# Nanobody mutations at the interface with a HicA family toxin

The target is a type II toxin-antitoxin system HicA family toxin from uncultured Fenollaria sp.

Target sequence: MSKKDKLIKKLRNQPNGMSPEEMEQILVYIGYEFRNQVGSHRHFVRIVNGRQHRFDLLMNKNPVKRYLVDDLLEIIEGE

Starting nanobody, numbered sequentially along the chain: QVQLQESGGGLVQAGGSLRLSCAASGNTSIIYSMGWYRQAPGKEREFVAAISRAGYADYADSVKGRFTISRDNAKNTVYLQMNSLKPEDTAVYYCASGTTGYWGQGTQVTVSS

Predicted starting complex, target first:
């Protein structure tokens, strides 16, 4: 099982235990690129069907807030 | 495109309450979580509250116990019930489509002492 697959499995099975760094690793694995940071918010973008899709990750909470995990899960499952 | 429209802002005395609404329209199938941020003059935008499509709510520490976020998925609308308001809650409140980068135009909330 790859590192990517292990992290995504953790995301599904331990949604309240994800660190900002783990969330960022998943974002990069699925094609997001870091664009900029405003305060504690790191902004990521990927191109899907010619259109920018953004992800705004709050870096100053560990574990990350559950809504961030739920959004990332929905993005992954929509692929 | 997604459009977000806030309503419910205004002037209120300290200790009072307001209820904000944000209706989403357009291609709402790409909206997952929805939430609220606020920005006071001279300060950075800060997270207030967000709620996932499944109903999990998250709050900033500064508003826990005073603010409640809820959503009506059938109407693509989120609500922010703000109780026990303080002058430091004065800000423009922005609705946001969670992490996908759509923002409303903002609604002013002013809490007088």
């Amino acid at each position: 099982m790859s590192k990517k697959d292990k992290l995504i499995k953790k995301l599904r099975n331990q949604p309240n235990g994800m660190s900002p760094e783990e969330m960022e690793q998943i974002l990069v694995y699925i094609g997001y690129e870091f664009r900029n940071q405003v305060g504690s918010h790191r902004h990521f973008v990927r191109i899907v069907n010619g259109r920018q899709h953004r992800f705004d990750l709050l870096m100053n909470k560990n574990p990350v807030k559950r809504y961030l995990v739920d959004d990332l899960l929905e993005i992954i499952e929509g692929e | 495109q997604v459009q977000l429209q806030e309503s419910g802002g205004g002037l209120v005395q300290a200790g009072g309450s307001l209820r904000l609404s944000c209706a989403a329209s357009g291609n709402t199938s790409i909206i997952y979580s929805m939430g609220w941020y606020r920005q006071a003059p001279g300060k950075e935008r800060e997270f207030v509250a967000a709620i996932s499509r499944a109903g999990y709510a998250d709050y900033a520490d500064s508003v826990k116990g005073r603010f409640t976020i809820s959503r009506d998925n059938a109407k693509n609308t989120v609500y922010l019930q703000m109780n026990s308001l303080k002058p430091e809650d004065t800000a423009v409140y922005y609705c946001a489509s969670g992490t996908t980068g759509y923002w409303g135009q903002g609604t002013q909330v002013t809490v007088s002492s």

All structures and binding outcomes here are computed predictions, not measurements.

## CDR1 and the target's helical face

Step 1 mutates binder Ser33 to Gln. The serine lies against target Tyr67 and hydrogen-bonds to target Asp71 through both backbone and side chain. The predicted effect on binding is strongly unfavorable. The mutant cannot be placed reliably on the target, but a plausible explanation is that glutamine is too long for the site.

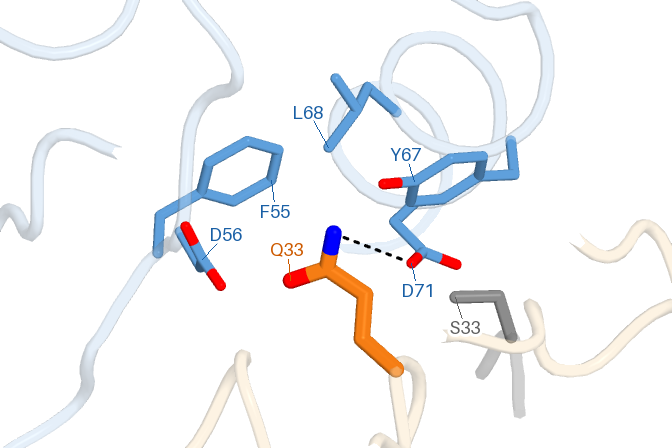
Ser33 to Gln near target Phe55, Asp56, Tyr67, Leu68 and Asp71, with the old side chain in gray, the new one in orange and target residues in blue. Throughout, dashed lines are the polar contacts of just the one model drawn; the description keeps to bonds found in a majority of the models.

Step 2 changes the same serine, between target Tyr67 and Asp71, to Ile. Applied to the parent, which is still the starting design, this heavily disfavors predicted binding. Again no dependable binding mode emerges. Isoleucine adds branched bulk and has no hydroxyl to offer the aspartate, and either could matter.

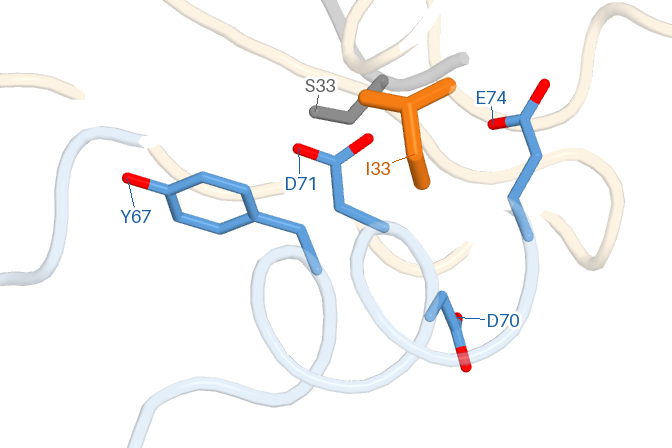
Ser33 to Ile, with target Tyr67, Asp70, Asp71 and Glu74.

Step 3 tests binder Tyr32 to Asn, replacing a ring that rests on target Asp71, Glu74 and Ile75. The result is predicted to be a looser binder than the parent. Its position is uncertain, though the short amide probably cannot cover the helix surface as the ring does.

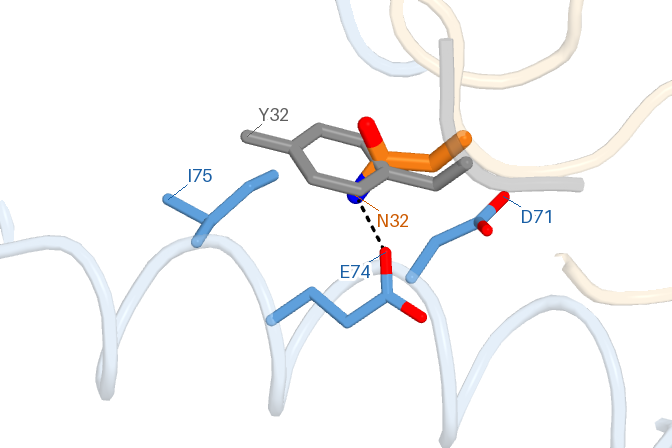
Tyr32 to Asn, with target Asp71, Glu74 and Ile75.

## The three loops, the helical face and the strand edge

Step 4 combines binder Asp58 to Trp with Thr99 to Ile. Asp58, in CDR2, contacts target Lys65 and Tyr67 and hydrogen-bonds to the backbone of Arg66 and Tyr67. Thr99, in CDR3, touches target Phe55, pairs backbone to backbone with Asp56 and hydrogen-bonds to Asp71. The computed call is strongly unfavorable, and the complex is poorly defined. Both mutations put hydrophobic groups in place of hydrogen-bonding ones, but their effects cannot be separated.

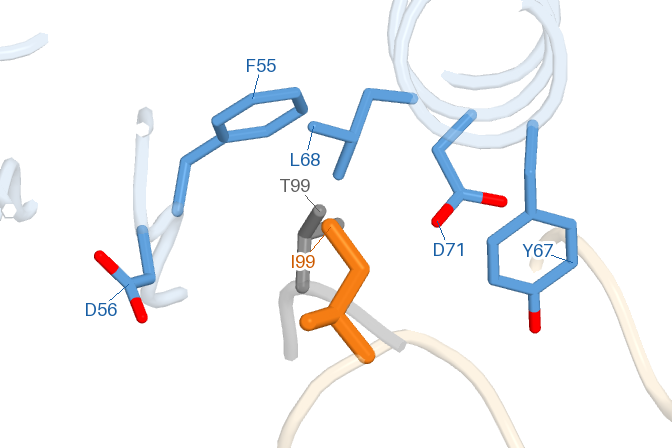
Thr99 to Ile, with target Phe55, Asp56, Tyr67, Leu68 and Asp71.

Step 5 pairs binder Ser33 to Gly with Tyr59 to Arg. Ser33 engages target Tyr67 and Asp71, while the backbone of Tyr59 hydrogen-bonds to target Lys65. Together the mutations disfavor predicted binding, and the model settles on no trustworthy arrangement. The missing hydroxyl or a new positive charge near the lysine could be responsible.

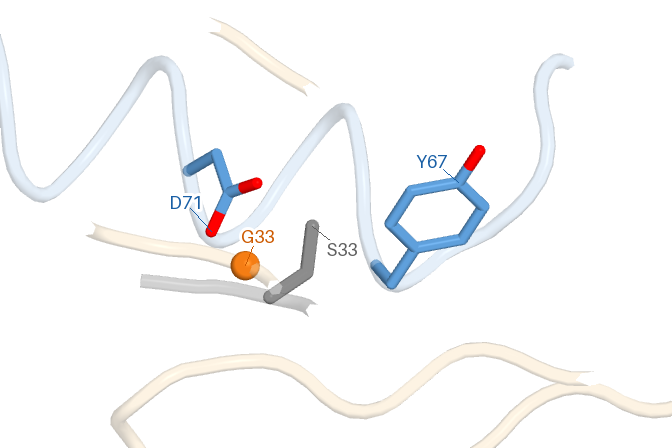
Ser33 to Gly, with target Tyr67 and Asp71.

Step 6 mutates binder Tyr102 to Leu, at a CDR3 position with no persistent target contact. This gives a much tighter predicted binder, which becomes the parent. Leucine makes no lasting contact either, but the loop before it changes partners. Binder Gly98 now pairs backbone to backbone with target Asp56, and Thr99 with target Arg54. Thr99 gives up its own pairing with Asp56, its contact with Phe55 and its side-chain bond to Asp71. The gain is probably indirect, with leucine letting CDR3 lie along the target's strand in a better register.

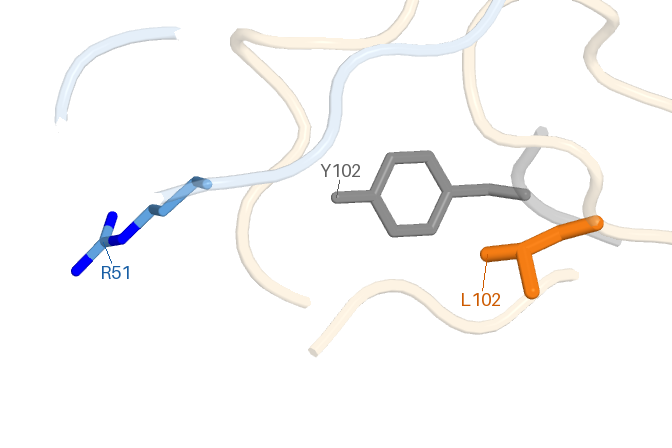
Tyr102 to Leu, with target Arg51.

Step 7 evaluates binder Ser52 to Arg. This CDR2 serine sits against target Tyr67 and Asp70 and hydrogen-bonds to the latter. The prediction is strongly unfavorable, with no reliable placement. Although arginine complements the nearby acids in charge, it is likely too large for so close an approach to the helix.

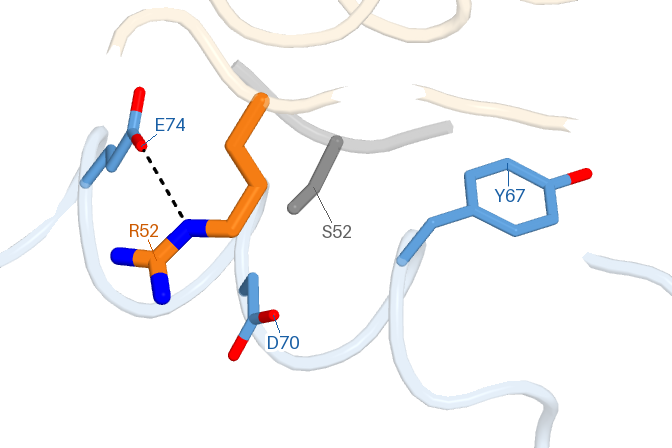
Ser52 to Arg, with target Tyr67, Asp70 and Glu74.

Step 8 changes binder Asp58 to Ile. The aspartate touches target Lys65, Arg66 and Tyr67 and accepts hydrogen bonds from the backbone of Arg66 and Tyr67. In the model, this mutation greatly disfavors binding and leaves the binder's position unresolved. Isoleucine can neither accept those bonds nor complement the basic residues, which may explain the loss.

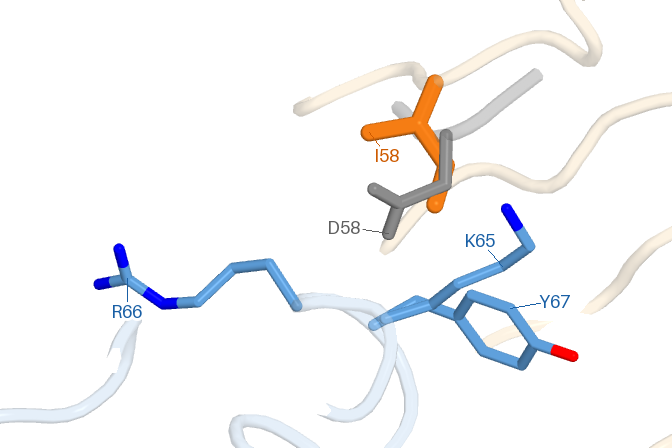
Asp58 to Ile, with target Lys65, Arg66 and Tyr67.

Step 9 tests binder Tyr56 to Asn, at a CDR2 position where the ring leans on target Arg66. The mutant is expected to bind much more tightly and is carried forward. Asparagine keeps the Arg66 contact and adds a hydrogen bond to target Asp70. A compact, neutral amide seems well suited to a site bordered by opposite charges.

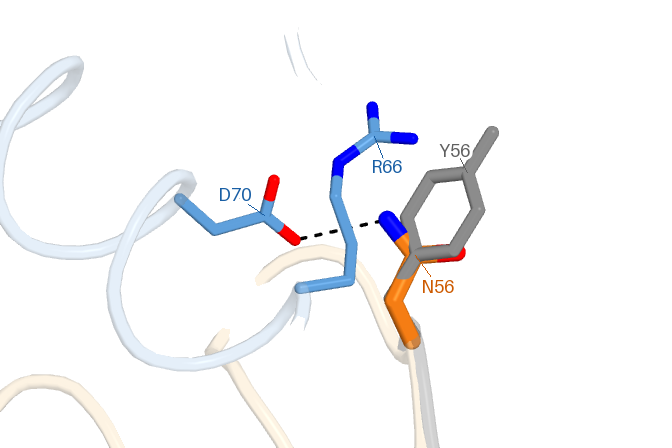
Tyr56 to Asn, with target Arg66 and Asp70.

Step 10 introduces binder Ser33 to Gln into this new parent, where the serine still touches target Tyr67 and bonds to Asp71. The predicted call is strongly unfavorable. Glutamine retains the Tyr67 contact and the bonds to Asp71, but the interface shifts elsewhere. Binder framework residues Tyr37 and Phe47 lose touch with target His41 and Lys65, respectively. Binder Asp58 loses its bond to the target Arg66 backbone and gains a salt bridge with Lys65. The longer side chain appears to fit only by displacing the binder.

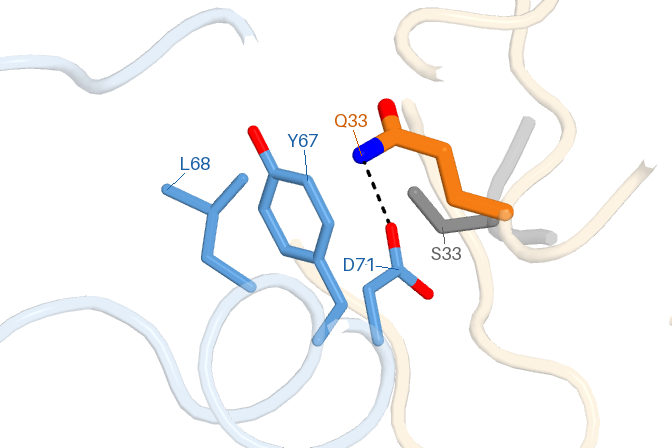
Ser33 to Gln, with target Tyr67, Leu68 and Asp71.

Step 11 mutates binder Thr99 to Ser. The threonine pairs with the backbone of target Arg54 and rests on Asp71. Applied to the parent, the mutation sharply disfavors predicted binding. Serine contacts target Phe55, hydrogen-bonds to Asp71 and takes over the backbone pairing with Asp56 from binder Gly98. This is the starting design's arrangement, suggesting that threonine's branched side chain helps hold the newer register, and that the register matters more than extra local contacts.

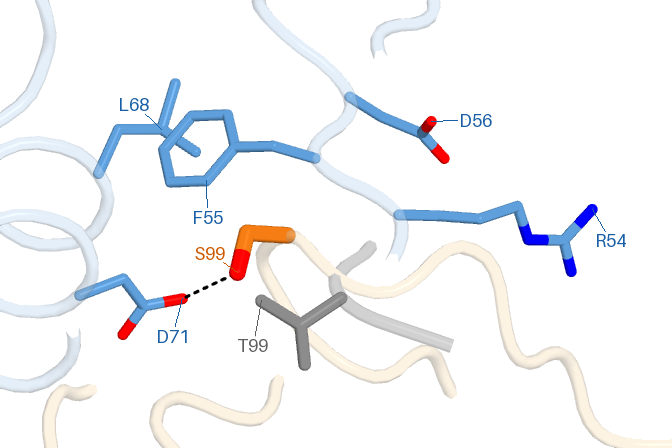
Thr99 to Ser, with target Arg54, Phe55, Asp56, Leu68 and Asp71.

## CDR2 and the charged helical surface

Step 12 changes binder Asn56 to Lys, replacing the amide that touches target Arg66 and bonds to Asp70. The result is a far looser predicted binder. Lysine brings its positive charge close to Arg66 and does not keep the Asp70 bond, while binder Ser52 loses contact with target Tyr67. Repulsion and the missing bond probably both contribute.

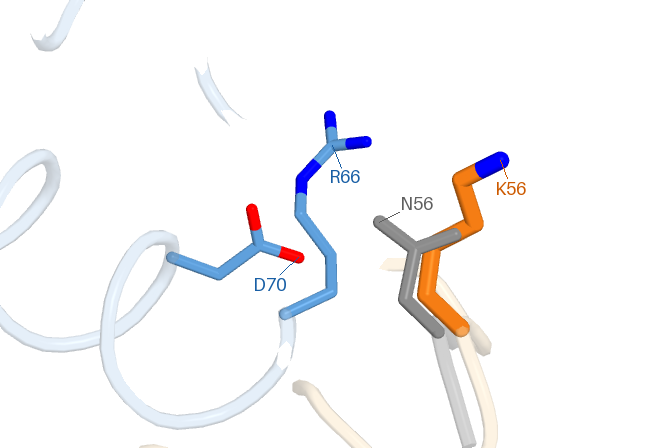
Asn56 to Lys, with target Arg66 and Asp70.

Step 13 combines binder Ala54 to Arg with Ala57 to Thr. Ala54 only grazes target Asp70 and Glu74, and Ala57 has no consistent target contact. The computed call is favorable, and both mutations enter the parent. The new arginine lies along target Asp70 and Leu73 and forms salt bridges with Glu74 and Glu77, whereas Thr57 stays out of steady contact. Binder Asp58 gains a salt bridge with target Lys65. Meanwhile, binder Ser33, Tyr37 and Phe47 lose their contacts with target Tyr67, His41 and Lys65, respectively. A long cation suits this acidic patch, but neither mutation is tested alone, so the credit belongs to the pair.

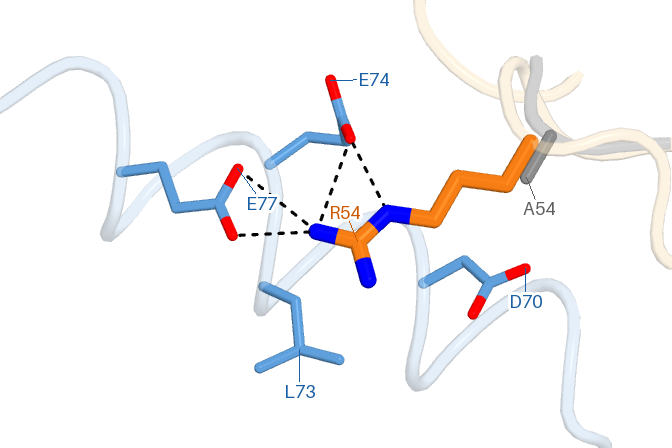
Ala54 to Arg, with target Asp70, Leu73, Glu74 and Glu77.

## The loops around target Tyr67 and Asp71

Step 14 pairs binder Ser33 to Gln with Thr100 to Ser. Ser33 now contacts the target through its hydrogen bonds to Asp71, and Thr100 just brushes target Arg54. The combination strongly disfavors modelled binding. Glutamine keeps the bonds and presses against target Tyr67 and Asp71, while Ser100 remains marginal. Binder Gly98 loses its pairing with target Asp56, a possible cause that this step cannot assign to either mutation.

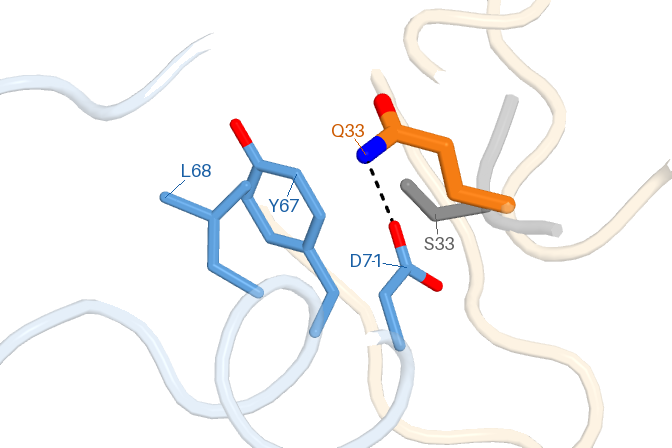
Ser33 to Gln, with target Tyr67, Leu68 and Asp71.

Step 15 tests binder Ser33 to Gln alone, again replacing the serine bonded to target Asp71. The mutant is predicted to bind far more loosely than the parent. Glutamine makes the same contacts as in step 14, and the bond from binder Gly98 to target Asp56 again disappears, so this mutation suffices to disrupt it. A salt bridge gained between binder Arg53 and target Glu74 does not compensate. Extra bulk at position 33 probably disturbs the seating of the neighboring CDR3.

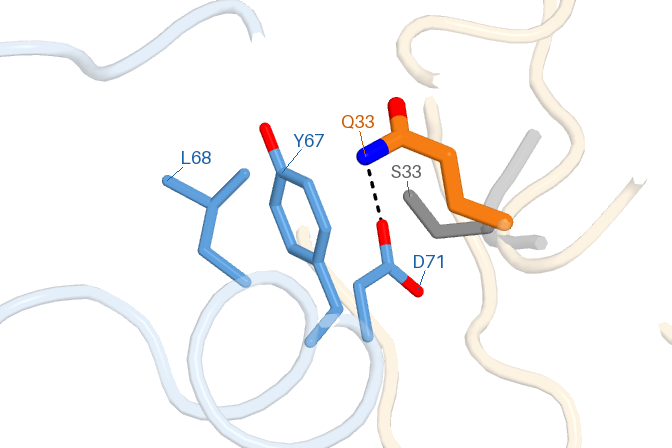
Ser33 to Gln, with target Tyr67, Leu68 and Asp71.

Step 16 combines binder Ser33 to Thr with Asn56 to Asp. Ser33 bonds to target Asp71, and Asn56 touches target Arg66 and bonds to Asp70. The predicted effect is strongly unfavorable, and no credible binding geometry is obtained. Threonine's methyl group may crowd its site, or the new aspartate may repel target Asp70, but neither effect is isolated.

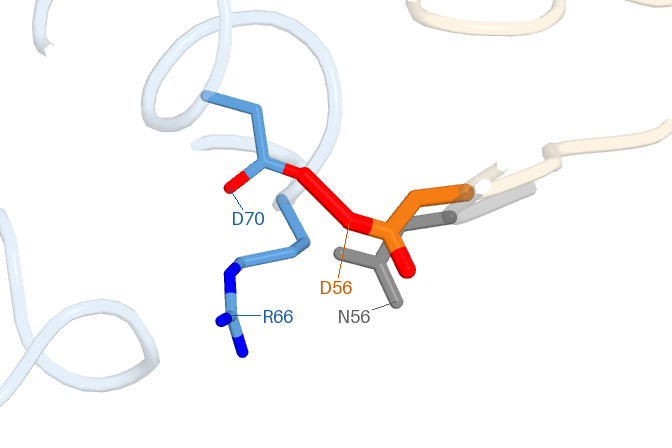
Asn56 to Asp, with target Arg66 and Asp70.

Step 17 mutates binder Gly98 to His and Gly101 to Asp. Gly98 pairs with the backbone of target Asp56, and Gly101 lightly touches target Arg54. Applied together, these disfavor predicted binding. Histidine loses the pairing and only skims target Arg54, Phe55, Asp56 and Tyr67. Asp101 settles against target Arg54, and binder Arg53 gains a salt bridge with target Glu74. The lost backbone bond may outweigh these gains, though either glycine replacement could be at fault.

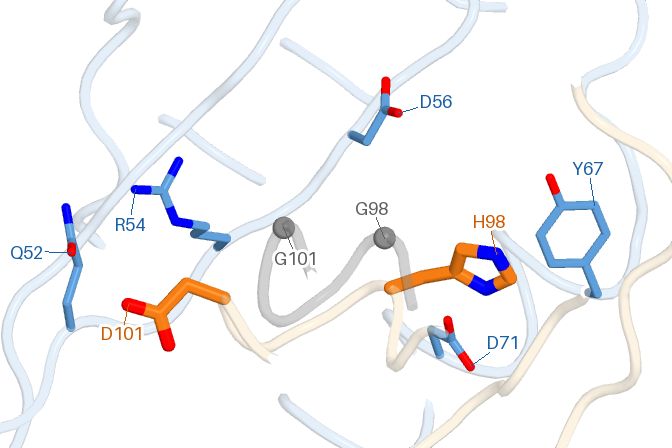
Gly98 to His and Gly101 to Asp, with target Gln52, Arg54, Asp56, Tyr67 and Asp71.

Step 18 changes binder Asp58 to Gly, removing a side chain that contacts target Tyr67 and forms a salt bridge with Lys65. The outcome is a looser predicted binder. Glycine scarcely reaches either residue, and binder Arg53 again picks up target Glu74 without offsetting the loss. As with isoleucine here, the absence of the carboxylate is the likely cost.

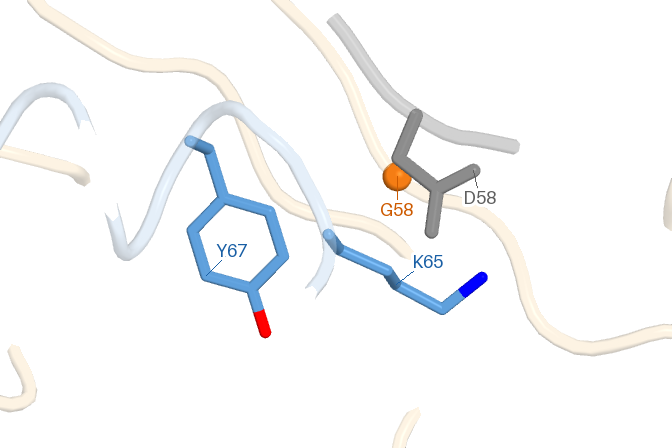
Asp58 to Gly, with target Lys65 and Tyr67.

## The interface as a whole

The best design is the product of step 13, carrying Ala54 to Arg, Tyr56 to Asn, Ala57 to Thr and Tyr102 to Leu. It is predicted to bind far better than the starting nanobody, and its interface is modelled with confidence.

Best design: QVQLQESGGGLVQAGGSLRLSCAASGNTSIIYSMGWYRQAPGKEREFVAAISRRGNTDYADSVKGRFTISRDNAKNTVYLQMNSLKPEDTAVYYCASGTTGLWGQGTQVTVSS

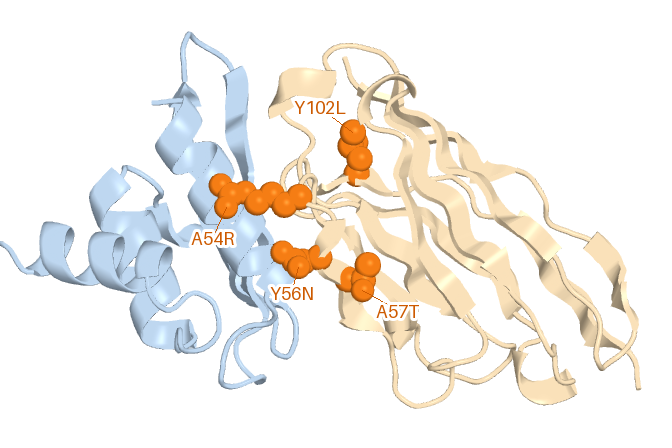
The whole final complex, with the target in pale blue, the binder in pale orange and side chains that differ from the start as orange spheres.

On the target's helical face, the predictions favor small hydroxyl side chains at the closest approaches: binder Ser33 at target Asp71 and binder Ser52 at target Asp70. Binder Tyr32 supplies a broad ring over target Asp71, Glu74 and Ile75. Binder position 56 does best with a neutral amide between target Arg66 and Asp70, and position 58 with a carboxylate beside target Lys65. Arginine at binder position 54 reaches target Glu74 and Glu77, although its benefit is seen only together with Thr57. Binder Ile30 and Ala50 add contacts with target His53 and Tyr67, respectively, but are not varied.

Along the target's strand, the predictions favor backbone pairing of binder Gly98 with target Asp56 and of binder Thr99 with target Arg54, apparently supported by Leu102 from outside the contact surface. They argue against bulk at binder positions 33 and 52, a smaller replacement for the ring at 32, positive charge beside target Arg66, loss of the acid at 58, and mutations that disturb the CDR3 pairing, even when these add contacts elsewhere.